Student: The target is a DUF86 domain-containing protein from Endozoicomonadaceae, with this sequence: MDDVLLNKMAIIERCLARVDEEYCGHEEELMTNFTRQDAIILNIQRACQACIDMGNRTLALLKSQTVQESREVFDVLAEKKIISAELAHRMKMMVGFRNIAVHEYQRLDINIMKAVIEEHLGDLRFFGKTLLASQLD

The starting binder is: DLRALFRGASPAERRRWAERFSAVALVRIIRKQGPDTPAGRAAKRLAKDEAVDEVTDEEYDAVFRELQ

Modelled complex:
Amino acid sequence: MDDVLLNKMAIIERCLARVDEEYCGHEEELMTNFTRQDAIILNIQRACQACIDMGNRTLALLKSQTVQESREVFDVLAEKKIISAELAHRMKMMVGFRNIAVHEYQRLDINIMKAVIEEHLGDLRFFGKTLLASQLD
Amino acid sequence: DLRALFRGASPAERRRWAERFSAVALVRIIRKQGPDTPAGRAAKRLAKDEAVDEVTDEEYDAVFRELQ
Repeated sequence: MDDVLLNKMAIIERCLARVDEEYCGHEEELMTNFTRQDAIILNIQRACQACIDMGNRTLALLKSQTVQESREVFDVLAEKKIISAELAHRMKMMVGFRNIAVHEYQRLDINIMKAVIEEHLGDLRFFGKTLLASQLD
Repeated sequence: DLRALFRGASPAERRRWAERFSAVALVRIIRKQGPDTPAGRAAKRLAKDEAVDEVTDEEYDAVFRELQ
């Protein structure tokens, strides 16, 4: 098992736990608690970056071409059948959300943030688990 | 007792339970115990999400011991 992949998965798991800690039990105050919003956004950003890093590391371990664009890594992984096309699409959407949250903060819709937390953080966890599993044989 | 709760669970409940295991912890169990031990076999199945319903109660007990 590659230690770089394992360390990146540990980052994903910690970041998702931090989001859970800041969101669960605090859903109603989220709109007005900007400190929680910032902590949630930071941890989603870190988890997304760790996913990208895991993807690039996986491609490097397979002696595949490296990619220049963050979202392009998911398409290559799907092309190689390491992840499904549906998961690749969801991962690209999550990176898109991260880019808006970081660079277009004033456009961030709280309802989109809630949907991401409740419905799409599992995609990040599943992606990392899928890449780790690809190294078990 | 988590072991007792698990033993009473249906196959579908066991799969949902399995999804909640830390992937990092499962891989660490495989590296520590080896893939051919009760804990290692179970951790590998859980990490790969393959044949999870074939994991025995003894194997789950071994995984729970390693997680604590």

Tutor: Every structure here, and every gain, loss or lack of change in binding, is a computational estimate, not a measurement.

Student: True or false: Ala23Leu would cost the binder some binding.

Tutor: True, a loss is predicted. In the binder's third helix, Ala23 rests against target Met9 and hydrogen-bonds through its backbone to target Glu13. Leucine keeps both and reaches target Lys129 and Leu132. However, binder Leu46 loses its backbone hydrogen bond to Lys129 and binder Lys48 leaves target Ala133, which may outweigh the gain.

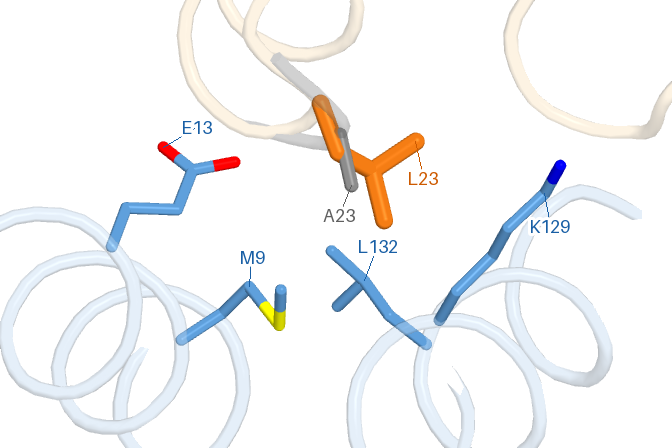
Ala23Leu beside target Met9, Glu13, Lys129 and Leu132, with the old side chain gray, the new one orange and target residues blue. Dashes in these pictures mark polar contacts in a single prediction; a bond that most other predictions lack is treated as absent in the text.

Student: After Ala47Val, does the binder bind more or less avidly?

Tutor: More avidly, the prediction says. Ala47, in the fourth helix, only grazes target Lys129, Ala133 and Leu136. Valine settles against Ala133 and Leu136, and binder Lys48 gains a hydrogen bond to the Ala133 backbone. The branched hydrophobic side chain probably fills space that alanine leaves empty. This mutant becomes the current lead.

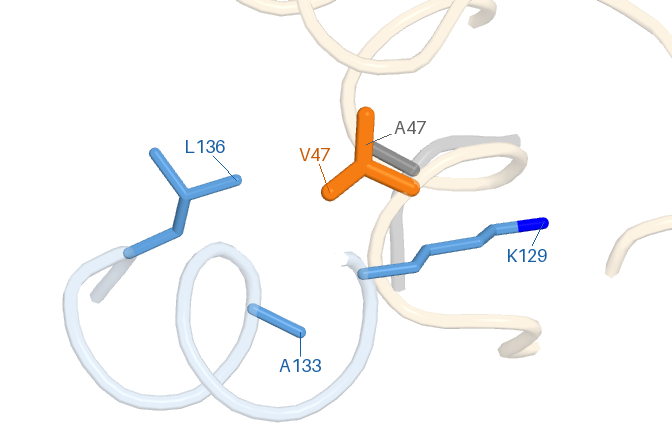
Ala47Val with target Lys129, Ala133 and Leu136.

Student: Any binding benefit from Val27Tyr?

Tutor: None; it's a large predicted liability. Val27, in the third helix, touches target Met1 and Leu6. Tyrosine adds target Leu132 and Leu136, and binder Arg31 meets Met1, but binder Lys48 loses its hold on target Ala133. A rigid ring with a polar tip may fit this hydrophobic patch poorly.

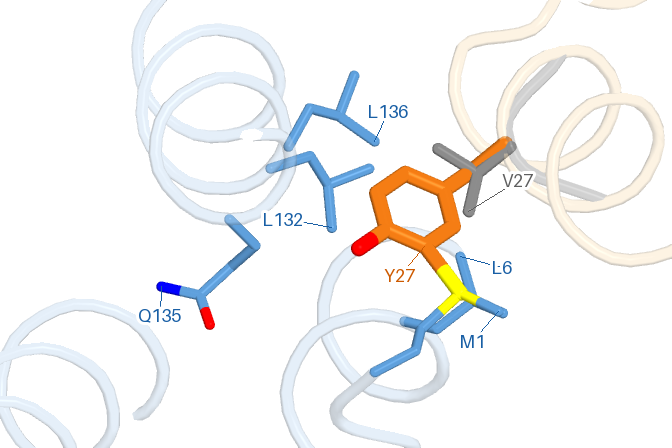
Val27Tyr among target Met1, Leu6, Leu132 and Leu136.

Student: Val47Arg would impair recognition of the target. True?

Tutor: True, predicted recognition is severely impaired. Valine sits against target Ala133 and Leu136, whereas the arginine mutant has no reliable placement, so its contacts are unknown. A long, charged side chain presumably suits that nonpolar spot badly.

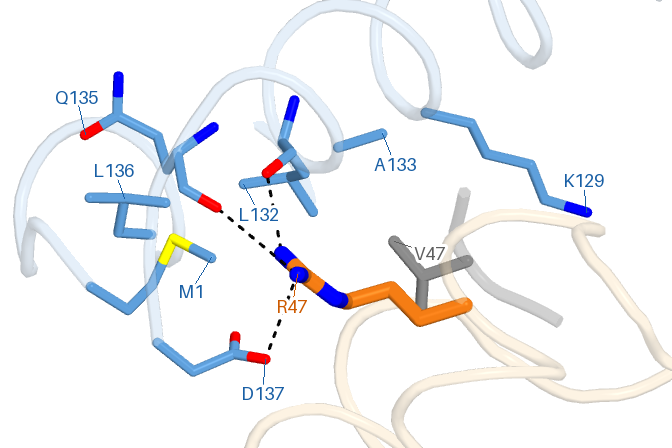
Val47Arg near target Lys129, Ala133 and Leu136.

Student: Should I expect Ser22Lys with Ala23Lys to boost binding?

Tutor: No, expect a steep decline, with no trustworthy binding arrangement. In the current lead, Ser22, in the loop before the third helix, hydrogen-bonds to target Glu13, while Ala23 touches target Met9. Lysines might disturb that close fit or repel target Lys129, but neither substitution can be blamed individually.

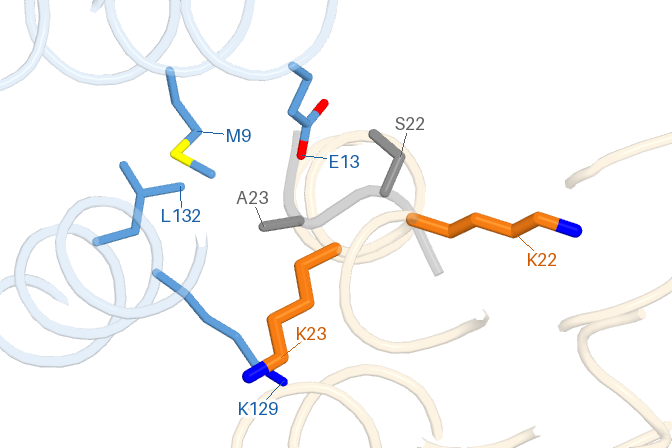
Ser22Lys and Ala23Lys overlaid on the earlier design's pose, with target Met9, Glu13, Lys129 and Leu132.

Student: True or false: Val24Phe with Lys48Arg would cost some binding.

Tutor: True, modelled binding drops. Val24, in the third helix, nestles among target Leu6, Met9, Ala10 and Glu13. Phenylalanine keeps the backbone hydrogen bond to Glu13 but lies against only Leu6 and Ala10. Arginine at 48 gives up target Ala133, stays with Leu136 and hydrogen-bonds to the Asp137 backbone. Either larger side chain could be the poorer fit.

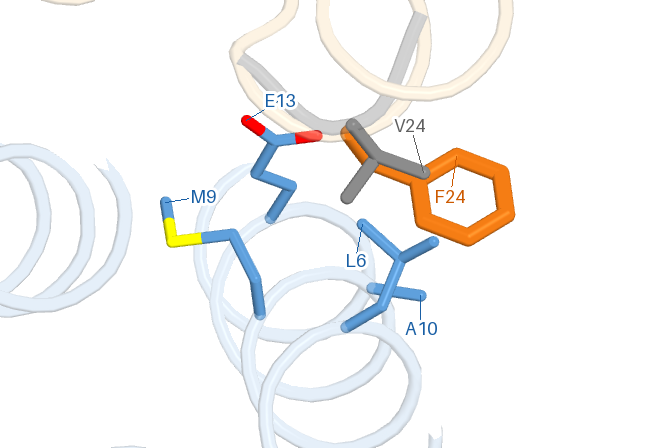
Val24Phe with target Leu6, Met9, Ala10 and Glu13.

Student: Does Ser22Tyr make the binder more or less avid?

Tutor: Far less avid, by prediction. Serine hydrogen-bonds to target Glu13, and the tyrosine mutant cannot be placed with confidence. Both residues have a hydroxyl, but tyrosine holds it much farther from the backbone, so a short side chain may matter here.

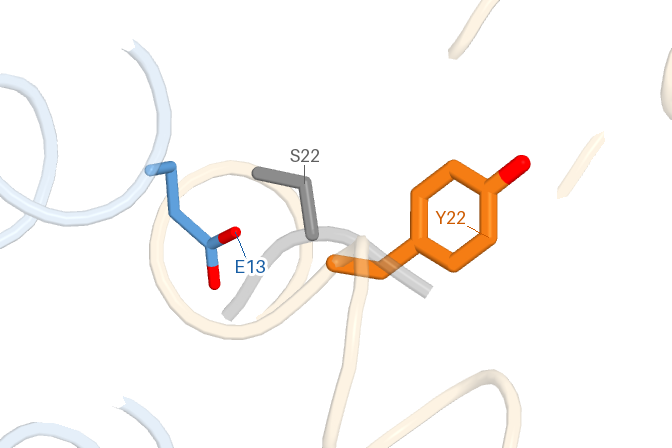
Ser22Tyr beside target Glu13.

Student: Does binding benefit from Ala23Arg?

Tutor: No, the computed penalty is large. Arginine preserves alanine's contacts with target Met9 and Glu13, but brings its positive charge close to target Lys129, and binder Leu46 loses its backbone hydrogen bond to that lysine. Repulsion is a plausible cause, consistent with the mutant containing Lys23.

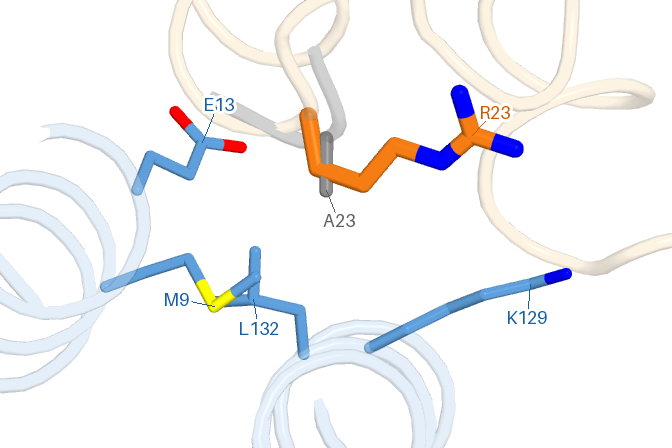
Ala23Arg with target Met9, Glu13, Lys129 and Leu132.

Student: Is it true that Val47Gln would impair recognition?

Tutor: Yes, and heavily in the model. Glutamine retains valine's contact with target Leu136 but loses Ala133, as does the hydrogen bond from binder Lys48. A new hydrogen bond from binder Arg31 to the target Met1 backbone apparently cannot compensate. Together with arginine, this suggests position 47 prefers a compact hydrophobic residue.

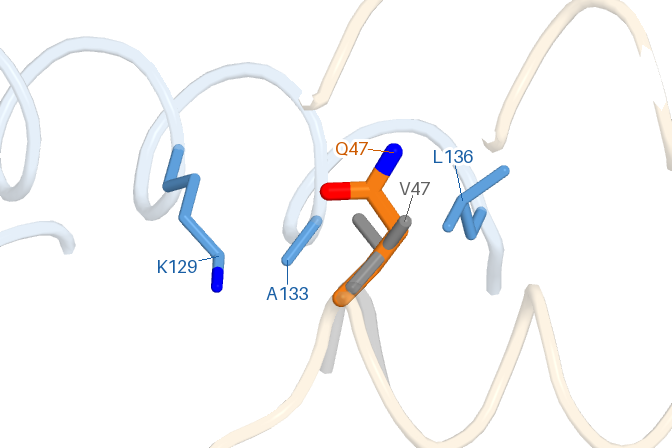
Val47Gln near target Lys129, Ala133 and Leu136.

Student: Should I expect a boost from Leu46Ile?

Tutor: No, expect essentially no change. This fourth-helix residue hydrogen-bonds to target Lys129 through its backbone, which isoleucine does too, so the side chain's branching seems unimportant. The current lead keeps Leu46.

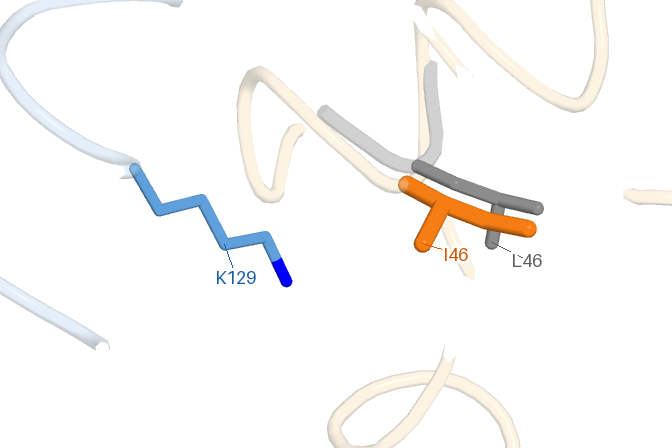
Leu46Ile beside target Lys129.

Student: True or false: Ala23Leu, now alongside Val47, would cost some binding.

Tutor: False; it gains predicted binding and becomes the current lead. Leucine keeps the contacts with target Met9 and Glu13 and adds target Arg125 and Lys129. Binder Leu46 again loses its hydrogen bond, but now the backbones of binder Glu19 and Phe21 bond to Arg125, and Val47 reaches target Leu132. Only Val47 distinguishes this from the earlier leucine mutant, so it may support a seating that accommodates leucine.

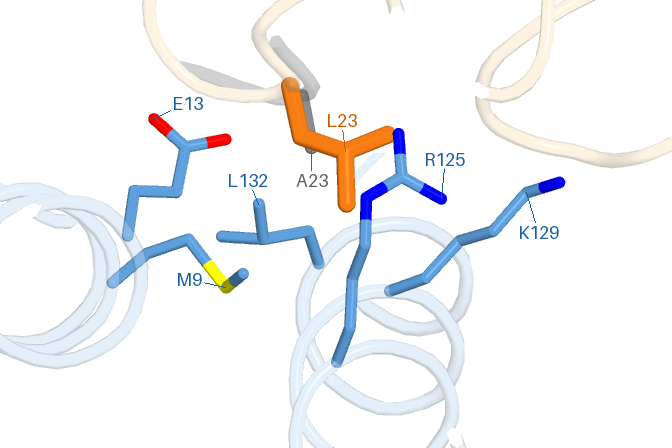
Ala23Leu with target Met9, Glu13, Arg125, Lys129 and Leu132.

Student: With Leu23Phe and Val24Ile, is binding more or less avid?

Tutor: Much less avid, computationally, and no dependable complex emerges. Leu23 and Val24 both lie against target Met9 and hydrogen-bond through their backbones to target Glu13. Enlarging both may overcrowd that area, though their separate effects are unknown.

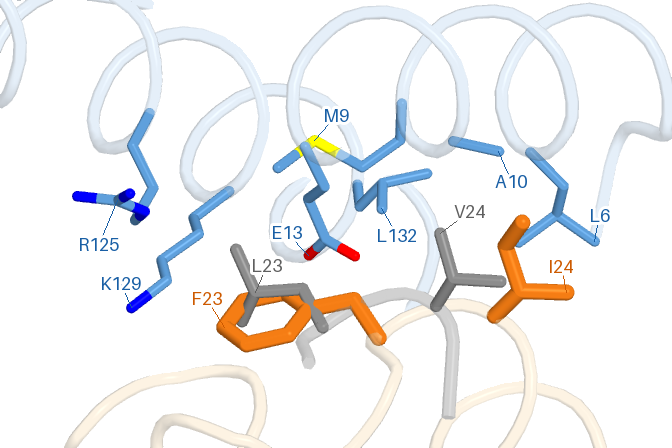
Leu23Phe and Val24Ile near target Leu6, Met9, Glu13, Arg125 and Lys129.

Student: Any benefit from Glu19Asn with Val27Met?

Tutor: Neither benefit nor harm is predicted, so neither is kept. Asparagine, in the second helix, preserves the backbone hydrogen bond to target Arg125. Methionine extends valine's reach from target Met1 and Leu6 to Leu132 and Leu136, and binder Arg31 meets Met1. Meanwhile, binder Val24 leaves Leu6, and binder Lys48 loses its hydrogen bond to target Ala133. Gains and losses may cancel.

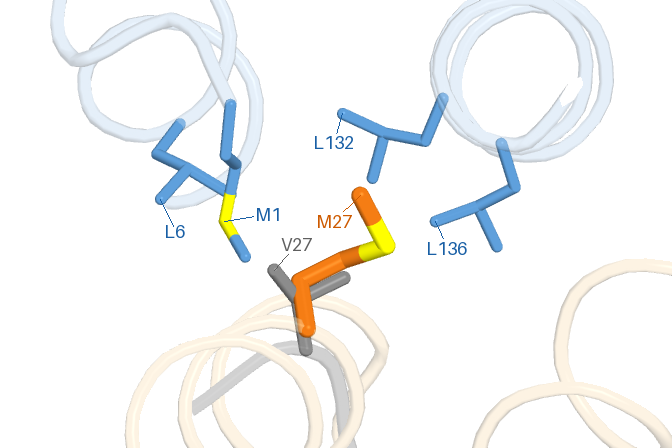
Val27Met among target Met1, Leu6, Leu132 and Leu136.

Student: Trp17Asn would impair recognition. True?

Tutor: True, predicted recognition falls sharply. Neither residue at this second-helix position makes lasting contact with the target, yet the binder shifts. Its Val24 loses the backbone hydrogen bond to target Glu13, and its Val47 leaves target Leu132 and Ala133. The effect looks indirect, perhaps arising within the binder's fold.

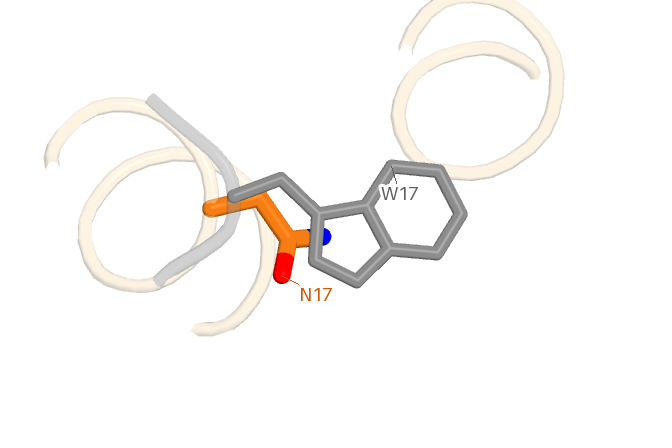
Trp17Asn, with no target residue near enough to draw.

Student: Should I expect Trp17Asn with Val27Met to boost binding?

Tutor: Yes, a boost is predicted, and this becomes the current lead. Asn17 still has no stable target contact. Met27 again spans target Met1, Leu6, Leu132 and Leu136, perhaps fitting where tyrosine struggles because it is flexible and nonpolar. Binder Arg31, Val24 and Lys48 respond as in the earlier methionine mutant, and binder Lys44 now touches Leu136. Since Trp17Asn alone is harmful and Val27Met with Glu19Asn is neutral, the gain belongs to the combination, and the contacts don't fully explain it.

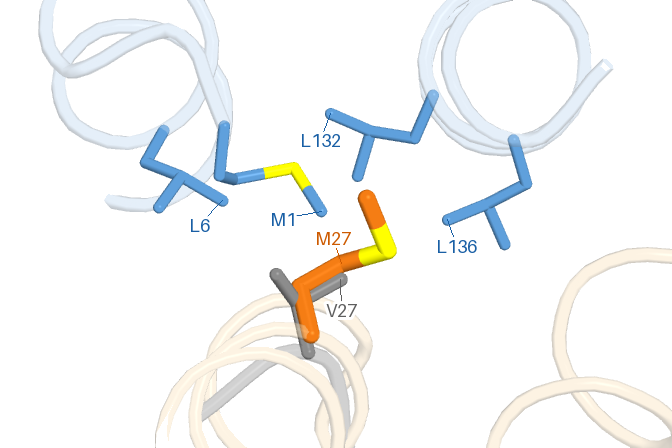
Val27Met with target Met1, Leu6, Leu132 and Leu136.

Student: True or false: Phe21Leu would cost some binding.

Tutor: True, computed binding weakens, so Phe21 stays. Both residues at this loop position hydrogen-bond through the backbone to target Arg125, so the contacts offer no explanation. The ring may help shape the loop.

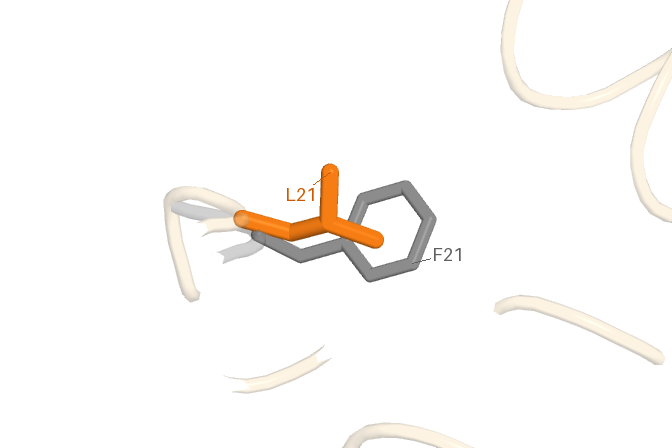
Phe21Leu, with no target residue close enough to show.

Student: Which design comes out best overall?

Tutor: The one carrying Trp17Asn, Ala23Leu, Val27Met and Ala47Val. It is predicted to bind far better than the starting binder, with a confidently modelled interface. Its sequence is: DLRALFRGASPAERRRNAERFSLVALMRIIRKQGPDTPAGRAAKRLVKDEAVDEVTDEEYDAVFRELQ

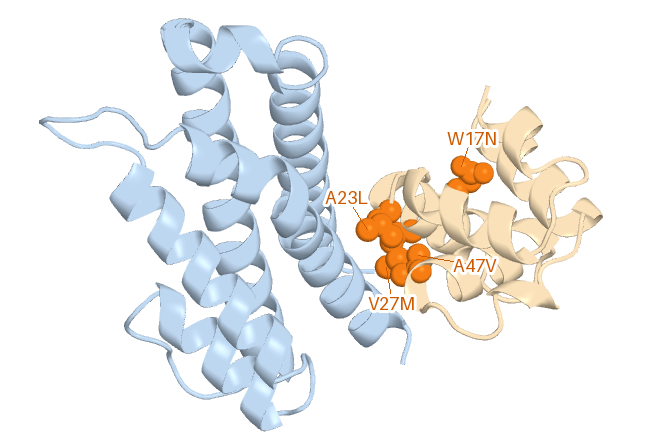
The whole final complex, with the target pale blue, the binder pale orange and side chains that differ from the start as orange spheres.

Student: What does this target want from a binder?

Tutor: The predictions favor moderately sized hydrophobic side chains at the center. Binder Leu23 and Val24 cover the area around target Met9, Met27 bridges target Met1 and Leu6 to Leu132 and Leu136, and Val47 meets Leu132, Ala133 and Leu136. Binder Ile30 and Lys44 also rest against Leu136.

Around these, they favor a small hydrogen-bonding Ser22 facing target Glu13, and backbone bonds from binder Phe21 to target Arg125 and from Leu23 to Glu13. Complementary charges complete the final model: binder Glu19 pairs with target Arg125 and Lys129, binder Arg31 with target Asp3, and binder Lys48 with target Asp137.

They disfavor tyrosine at binder positions 22 and 27, positive charge at 23, long polar or charged residues at 47 and leucine at 21. Phenylalanine at 23 or 24 is suspect, though seen only in double mutants. They also favor judging substitutions together, since Leu23 helps only with Val47 present, and Asn17 only alongside Met27.